# Minibinder mutations against a DUF5675 protein

The target is a DUF5675 domain-containing protein from Bacteroidota.

Target sequence: MRTKIIRVAEGKQSTLSQLYIDGIFQCYLLEDKIREVKIPKQTAIPEGNYTLRRNTWGGMNAEYRQKFPKLHKGMIEINGLPNFSFVYIHIGNTFKQTAGCPLCGFGFELVNGDYQVLRSKDAYQMIYPKLLAIAQGNEKGISIENNFQF

Starting binder sequence: DYYVKVFFSNDRGYHTIVIEITFDKVPNLLSVFVFFKFPDGDRVSIFPELEDNVLTIEIQLYLKKDDKNKKLTFTFKFKFGKKTYEVEVTV

Here is the predicted structure of the unmutated complex.
């Protein structure tokens, strides 16, 4: 699959991943803890093969339209997840700032046993045009895979 | 011993930087950490990729064209057993 999320490290309540497009590393993604039984707003999305799509409605779209009036053309949603809705790749630094959405960052830090991502706004501005093009193209697939090496 | 190769591209401010360090012996990746400094002084940690005896860092950045006199310096700190090594790369 051209677009891949590879989970590489775990904290106490967080999961750190690498985003790849066509085999090329793009940025880190931060998620909540992986759980066999979902705890709402505290659970990473399941492994699997999904699709990226553009989502243009709702409160987060309104917020990002104000923050990025030139860049924003809709949120980038991971679609097809079982028991999860409105999962976007978006800006944030800590697992407490997500309810299951992957948060992008250019680098990371380990703080009190949990990962944080850094430079999230810069990373978002870099990857968003790429993800939007993928979501609007013919190869919209995205895979999520565990490969904890770190 | 090790060799360092750097590949650099700039497409309208979108920079791709690939740093490859080739070792004589396969390093223990769990002992390796890498940090990198932005032009504004911020530092972050990143994970390298290790395949065989080659340690790879690939970074994509947007930098405005009027920053053409600024250089990006990457510091690799890595550890094999008790020895610590530091490599600086400027692009």
């Amino acid at each position: 699959m051209r677009t891949k999320i590879i989970r590489v490290a775990e904290g106490k309540q967080s999961t750190l991943s690498q985003l790849y497009i066509d085999g090329i590393f793009q940025c880190y993604l931060l998620e909540d803890k992986i759980r066999e039984v979902k705890i709402p707003k505290q659970t990473a999305i399941p492994e699997g093969n999904y699709t990226l799509r553009r989502n243009t409605w709702g409160g987060m779209n309104a917020e990002y339209r104000q923050k990025f009036p030139k860049l924003h053309k809709g949120m980038i949603e991971i679609n097809g997840l079982p028991n999860f809705s409105f999962v976007y790749i978006h800006i944030g630094n800590t697992f407490k700032q997500t309810a299951g959405c992957p948060l992008c960052g250019f680098g990371f830090e380990l703080v009190n046993g949990d990962y944080q991502v850094l430079r999230s706004k810069d990373a978002y501005q870099m990857i968003y045009p790429k993800l939007l093009a993928i979501a609007q193209g013919n190869e919209k697939g995205i895979s999520i895979e565990n490969n904890f090496q770190f | 011993d090790y060799y360092v190769k750097v590949f650099f591209s700039n497409d309208r401010g979108y920079h791709t930087i690939v740093i490859e360090i080739t070792f004589d012996k396969v390093p223990n990746l769990l002992s390796v950490f890498v940090f990198f400094k932005f032009p504004d002084g911020d530092r972050v940690s990143i994970f390298p990729e290790l395949e065989d005896n080659v340690l790879t860092i690939e970074i994509q950045l947007y930098l405005k064209k009027d920053d053409k006199n600024k250089k990006l310096t990457f510091t690799f700190k890595f550890k094999f057993g008790k020895k610590t090594y530091e490599v600086e790369v400027t692009v």

All structures and outcomes described here are predictions from a structural model, and none has been verified by measurement.

## F47T

How does F47T affect the binder's affinity for the target? Predicted affinity decreases. The mutation replaces a large aromatic side chain in a binder loop with a small polar one. Neither sequence can be placed reliably on the target, so contacts cannot explain the loss. The starting binder remains the parent sequence.

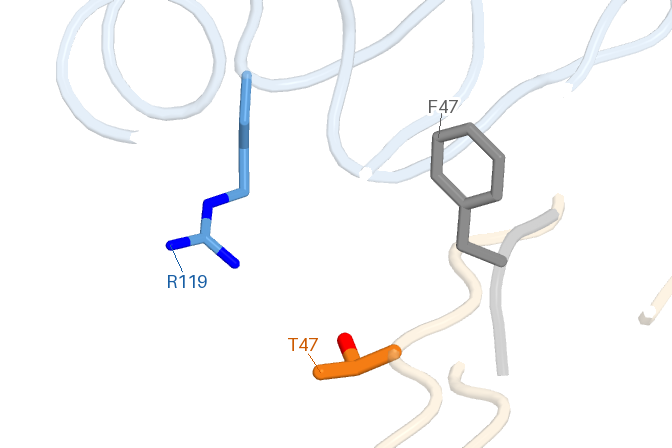
F47T with the old binder overlaid on the new pose, showing the old side chain in gray, the new one in orange and target Arg119 in blue. In every panel, a dashed line is a polar contact in that particular model; some don't hold up in repeat predictions, and the text doesn't count them.

## D40Q+I46L

What's the likely effect of D40Q+I46L? Likely a loss in binding. D40Q removes a negative charge from a binder loop, and I46L reshapes a hydrophobic side chain in strand 4. The binding mode is still uncertain, leaving the cause unknown, and the variant is dropped.

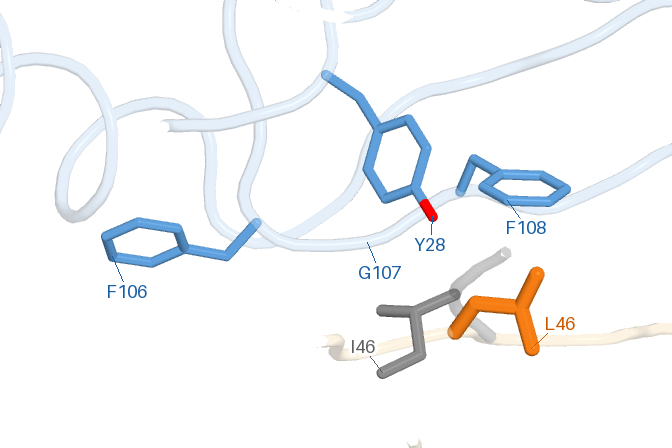
I46L with target Tyr28, Phe106, Gly107 and Phe108.

## V32G+I46L

What's the binding outcome of V32G+I46L? A predicted improvement. The binder now adopts a well-defined pose, with its Leu46 resting against the ring of target Tyr28. Gly32, in a binder loop, makes no lasting contact, though its flexibility may help the loop settle. I46L also appears in the preceding, weaker variant, so it cannot simply take the credit. Both mutations enter the parent sequence.

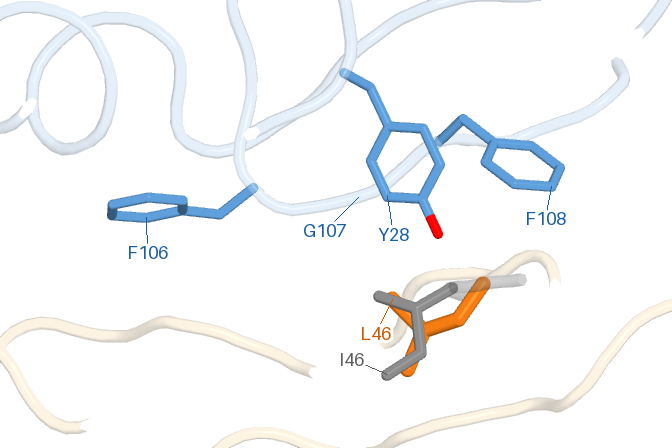
I46L beside target Tyr28, Phe106, Gly107 and Phe108.

## D42Q+Q60V

If the D42Q+Q60V variant were made, would it lose grip on the target? Yes, its grip is predicted to loosen sharply. In the parent sequence, Asp42 on strand 4 forms a salt bridge with target Arg119. Gln60 on strand 6 hydrogen-bonds to the backbone of target Phe25 and touches target Gln26, Phe106 and Met126. The variant gives up both the charge and the hydrogen-bonding group at position 60, and it has no reliable pose. It is discarded.

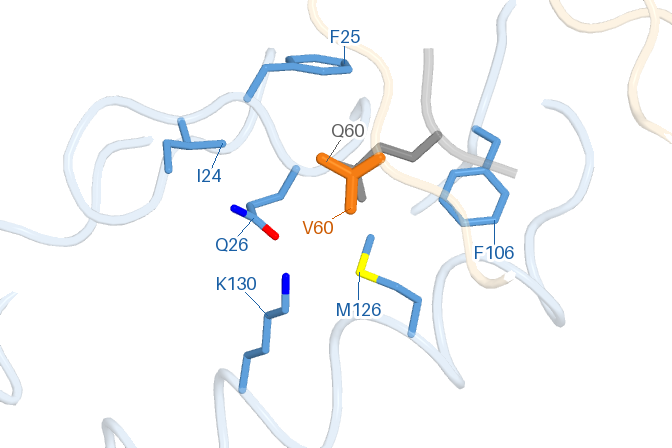
Q60V with target Phe25, Gln26, Phe106 and Met126.

## F33M+S45F

Does F33M+S45F reduce the binder's affinity for the target? Yes, it greatly reduces the predicted affinity. Binder loop residue Phe33 lies against target Phe108 and Tyr115, while Ser45 on strand 4 joins Phe108 through a backbone-to-backbone hydrogen bond. After mutation, the pose becomes uncertain. A bulky ring at 45 may crowd the backbone pairing, or methionine may replace the aromatic contacts poorly. Neither mutation is kept.

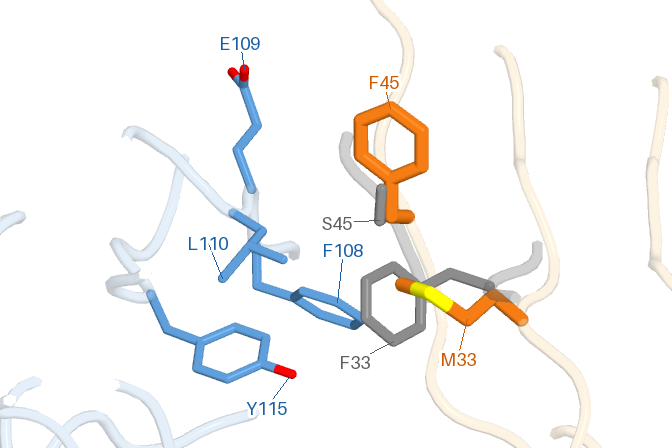
F33M+S45F with target Phe108, Glu109, Leu110 and Tyr115.

## Q60V

Does Q60V alone affect how the binder binds the target? It seems to: predicted binding improves. Binder Val60 loses glutamine's hydrogen bond but sits against target Phe25 and Phe106, and a nonpolar, strand-favoring residue plausibly suits these rings better. Elsewhere, binder Asp11 gains a salt bridge with target Lys130, and binder Arg12 and Phe38 reach target Pro129 and Phe106, respectively.

Q60V is carried forward. Its benefit here points to D42Q, and probably the lost Arg119 salt bridge, as the problem in D42Q+Q60V.

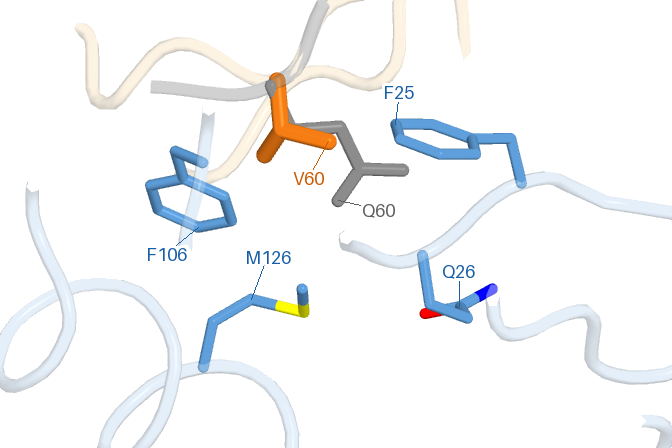
Q60V beside target Phe25, Gln26, Phe106 and Met126.

## D11E+T16F

What does D11E+T16F do to affinity for the target? Computed affinity increases. On binder strand 1, Glu11 preserves the salt bridge with target Lys130. On strand 2, Thr16 touches target Ile24, whereas the larger Phe16 reaches target Gln26 and Met126, possibly burying more nonpolar surface. Binder Phe33 and Val60 add contacts with target Leu110 and Gln26, respectively, and binder Glu49 hydrogen-bonds to target Tyr20. Both mutations are kept, with their separate contributions unknown.

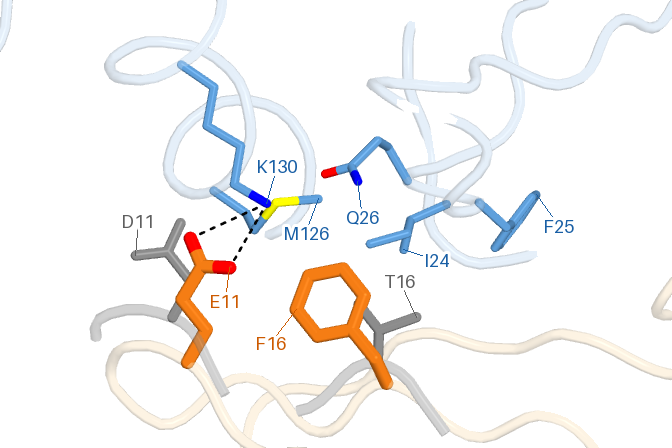
D11E+T16F with target Ile24, Gln26, Met126 and Lys130.

## E11H+V44Y

What's the likely effect of E11H+V44Y? Likely a large loss in binding. Histidine, usually uncharged, is a poor substitute for binder Glu11 opposite target Lys130. Val44 on binder strand 4 fits against target Gly107 and Leu118, where tyrosine may be too large. The variant cannot be docked with confidence, so both explanations are inferences. The parent sequence stands.

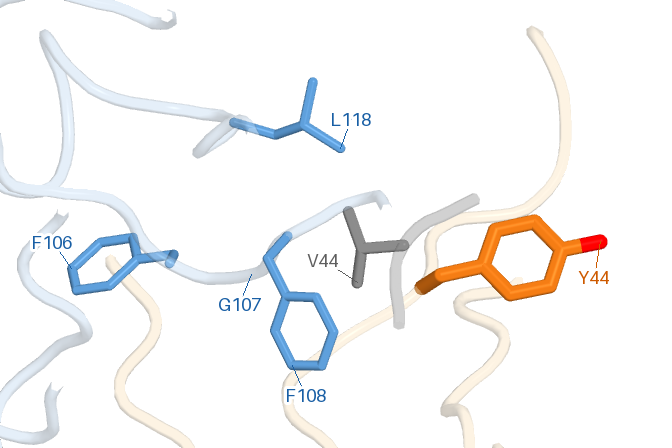
V44Y overlaid on the parent's pose, with target Phe106, Gly107, Phe108 and Leu118.

## F33I+V44M

What's the binding outcome of F33I+V44M? No meaningful shift is predicted. Binder Ile33 keeps target Phe108 but loses Leu110 and Tyr115. Binder Met44 stays on target Gly107 and trades Leu118 for Phe106. The salt bridge from binder Asp40 to target Arg119 also disappears. These hydrophobic replacements seem tolerated together, although the contacts do not show why the losses cost so little. Neither is adopted.

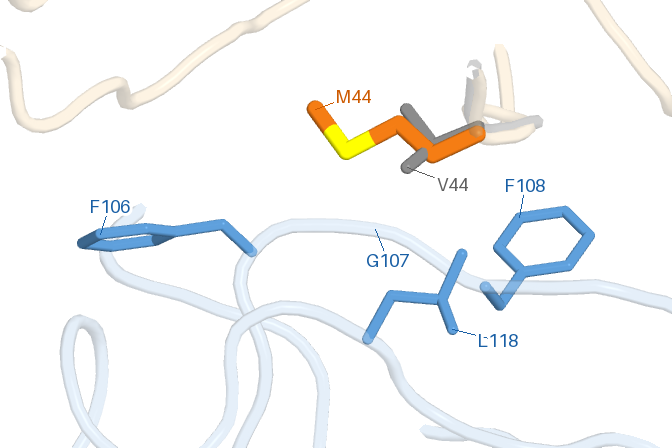
V44M with target Phe106, Gly107, Phe108 and Leu118.

## E11M+F47L

If the E11M+F47L variant were made, would it lose grip on the target? Yes, its modelled grip loosens. Binder Leu47 retains phenylalanine's contacts with target Val8, Tyr28 and Phe108 and adds Gln18 and Phe150. Binder Met11, however, cannot form the salt bridge with target Lys130, a plausible but unisolated cause of the loss. Binder Arg12 also loses its hydrogen bond to the backbone of target Met126, while binder Tyr14 gains one to that of target Asp122. The variant is dropped.

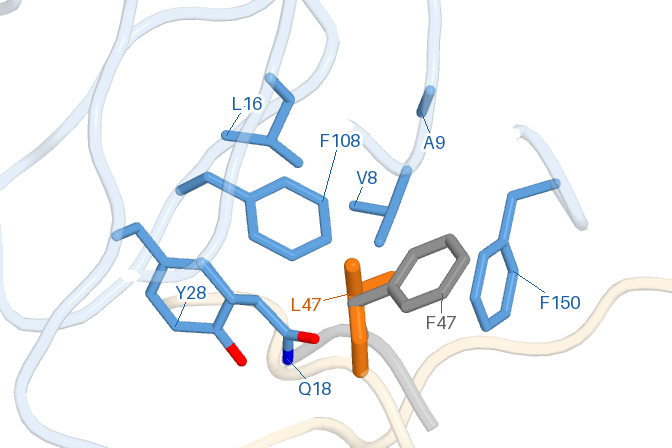
F47L with target Val8, Gln18, Tyr28, Phe108 and Phe150.

## F47Y

Does F47Y reduce the binder's affinity for the target? No, predicted affinity stays about the same. Binder Tyr47 meets target Val8, Tyr28 and Phe108 just as phenylalanine does, and its backbone still hydrogen-bonds to Tyr28. The added hydroxyl finds no evident partner, and binder Phe33 slips away from target Leu110. The parent sequence keeps Phe47.

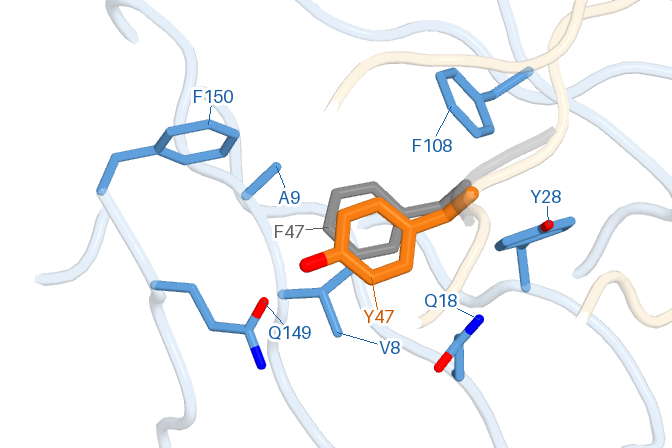
F47Y with target Val8, Gln18, Tyr28, Phe108 and Phe150.

## L29M+Y62K

Does L29M+Y62K affect how the binder binds the target? It seems to: modelled binding improves. Tyr62 on binder strand 6 has no consistent partner, but Lys62 lies against target Asp122. Their opposite charges may help, although no salt bridge is seen. Binder loop position 29 makes no stable contact as either residue. Lysine therefore offers the more direct explanation, but it is not tested alone. Both mutations are carried forward.

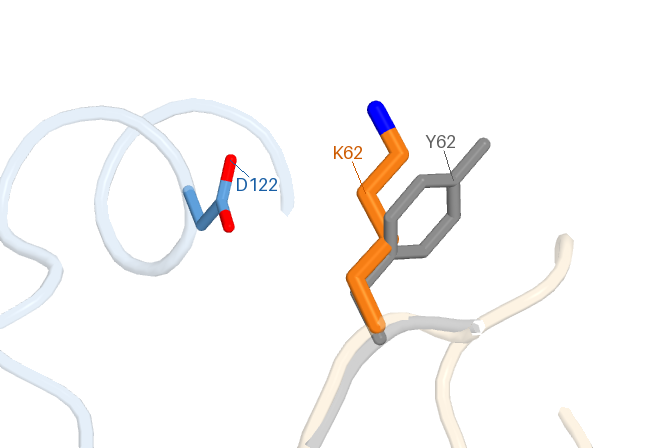
Y62K with target Asp122.

## H15K+F47I

How does H15K+F47I change affinity for the target? Predicted affinity increases. In the parent sequence, Phe47 touches target Val8, Tyr28, Phe108 and Phe150. Ile47 keeps these and its backbone hydrogen bond to Tyr28, and adds target Leu16 and Gln18, suggesting that a branched aliphatic side chain fits this patch well.

Binder Pro48 also reaches target Phe150, and binder Tyr14 bonds to the backbone of target Asp122, while binder Glu49 loses its bond to target Tyr20. Position 15 on strand 2 has no persistent contact before or after, but could act indirectly. Both mutations join the parent sequence.

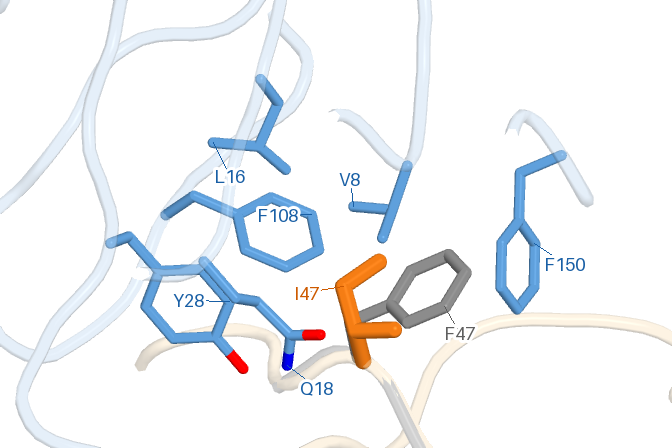
F47I with target Val8, Leu16, Gln18, Tyr28, Phe108 and Phe150.

## V44M+L61Y

What's the likely effect of V44M+L61Y? Likely a large loss in binding. Binder Met44 again trades target Leu118 for Phe106. On strand 6, Leu61 only grazes target Phe106, and Tyr61 only grazes target Arg119. Binder Arg12 and Tyr14 both lose hydrogen bonds to the backbone of target Met126. Because V44M is tolerated alongside F33I, suspicion falls on the tyrosine or on the combination, which may shift the binder's seating. The variant is discarded.

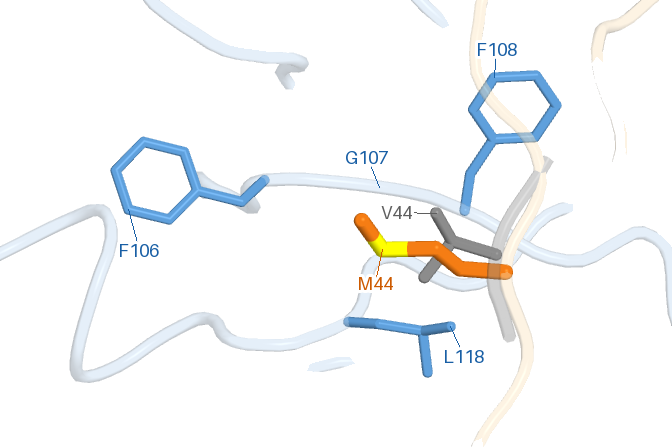
V44M beside target Phe106, Gly107, Phe108 and Leu118.

## R12N+L61I

What's the binding outcome of R12N+L61I? No meaningful shift is expected. Binder loop residue Arg12 hydrogen-bonds to the backbone of target Met126, but also brings a positive charge close to target Lys130. Asn12 does neither, so the lost bond and the relieved repulsion may cancel. Binder Ile61 gives up only a faint contact with target Phe106. The parent sequence is unchanged.

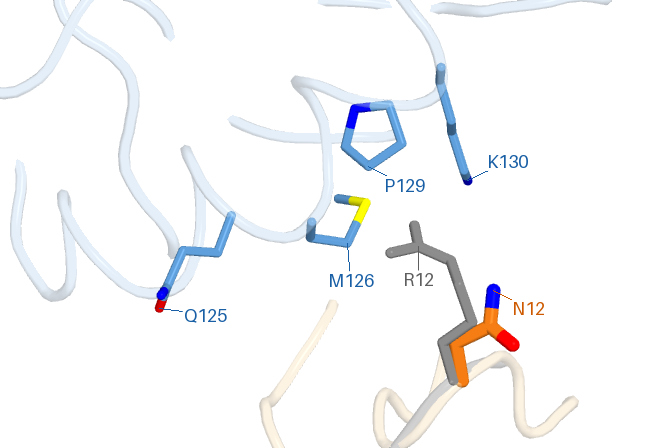
R12N with target Gln125, Met126, Pro129 and Lys130.

## E11Q+I59W

If the E11Q+I59W variant were made, would it lose grip on the target? Yes, its grip is expected to loosen. Binder Gln11 still reaches target Lys130, but a hydrogen bond replaces the salt bridge. Trp59 on strand 6 merely brushes target Phe25, where isoleucine brushes both Phe25 and Phe106. Binder Arg12 loses its bond to target Met126, while binder Phe16 regains target Gln26. The missing charge fits the other losses involving position 11, though tryptophan may contribute. Neither mutation is kept.

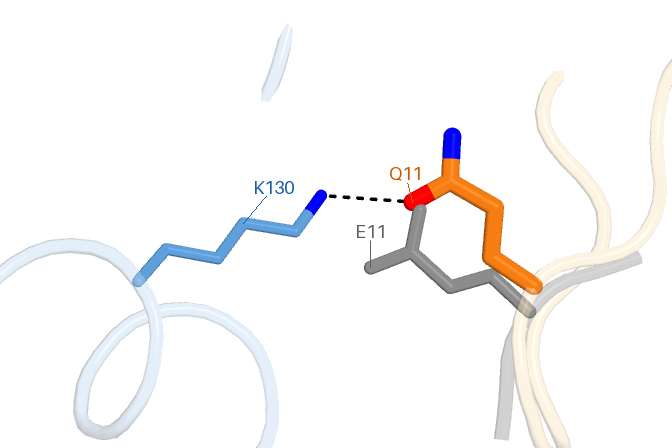
E11Q with target Lys130.

## S45D+L46F

Does S45D+L46F reduce the binder's affinity for the target? Yes, computed affinity falls steeply. Binder Ser45 pairs with the backbone of target Phe108, and binder Leu46 rests on target Tyr28. With both mutated, no dependable pose remains. Aspartate may bury a charge beside an aromatic ring, and phenylalanine may overfill leucine's space. The variant is dropped.

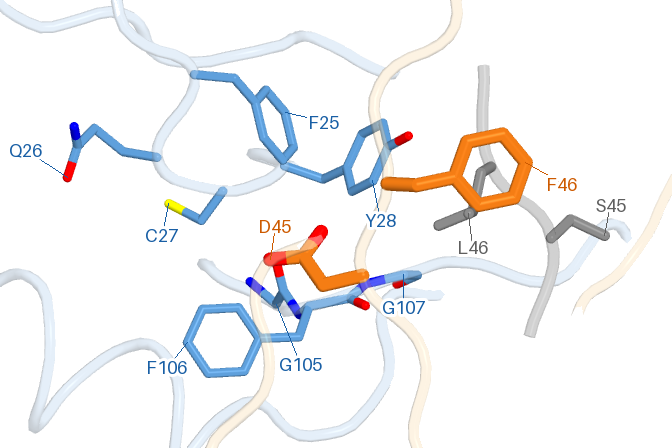
S45D+L46F overlaid on the parent's pose, with target Phe25, Tyr28, Phe106 and Gly107.

## The resulting design

The best design carries V32G+I46L, Q60V, D11E+T16F, L29M+Y62K and H15K+F47I. It has a confidently modelled interface and is predicted to bind far better than the starting binder.

Final sequence: DYYVKVFFSNERGYKFIVIEITFDKVPNMLSGFVFFKFPDGDRVSLIPELEDNVLTIEIVLKLKKDDKNKKLTFTFKFKFGKKTYEVEVTV

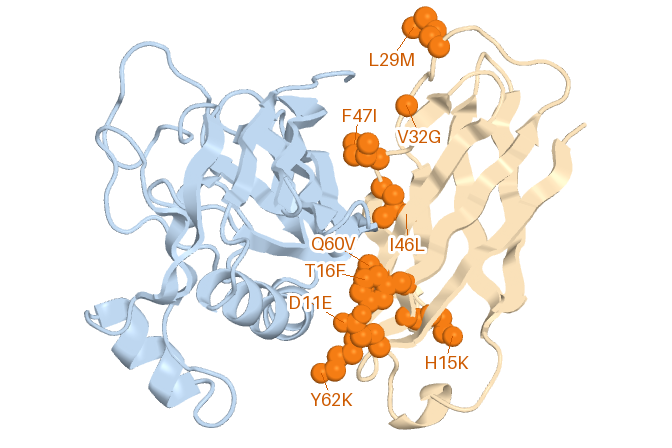
The final complex, with the target in pale blue, the binder in pale orange and side chains that differ from the start as orange spheres.

## What does this target want from a binder?

The predictions favor compact side chains along binder strand 4 and the following loop. Val44 meets target Gly107 and Leu118, Ser45 pairs with the backbone of target Phe108, and Leu46 and Ile47 cover the patch around target Tyr28. Binder Val60 suits target Phe25 and Phe106, and is the only gain traced to a single mutation. Aromatic residues extend the interface, with binder Tyr14 and Phe16 on target Met126 and binder Phe33 on target Phe108 and Tyr115.

They also favor complementary charges: acids at binder positions 11 and 42 for target Lys130 and Arg119, and possibly lysine at 62 for target Asp122. The salt bridge from binder Asp40 appears less essential.

The changes to avoid, inferred mostly from paired mutations, are removing the charge at 11 or 42, placing aromatic rings at 44 to 46, 59 or 61, and introducing aspartate at 45 or threonine at 47.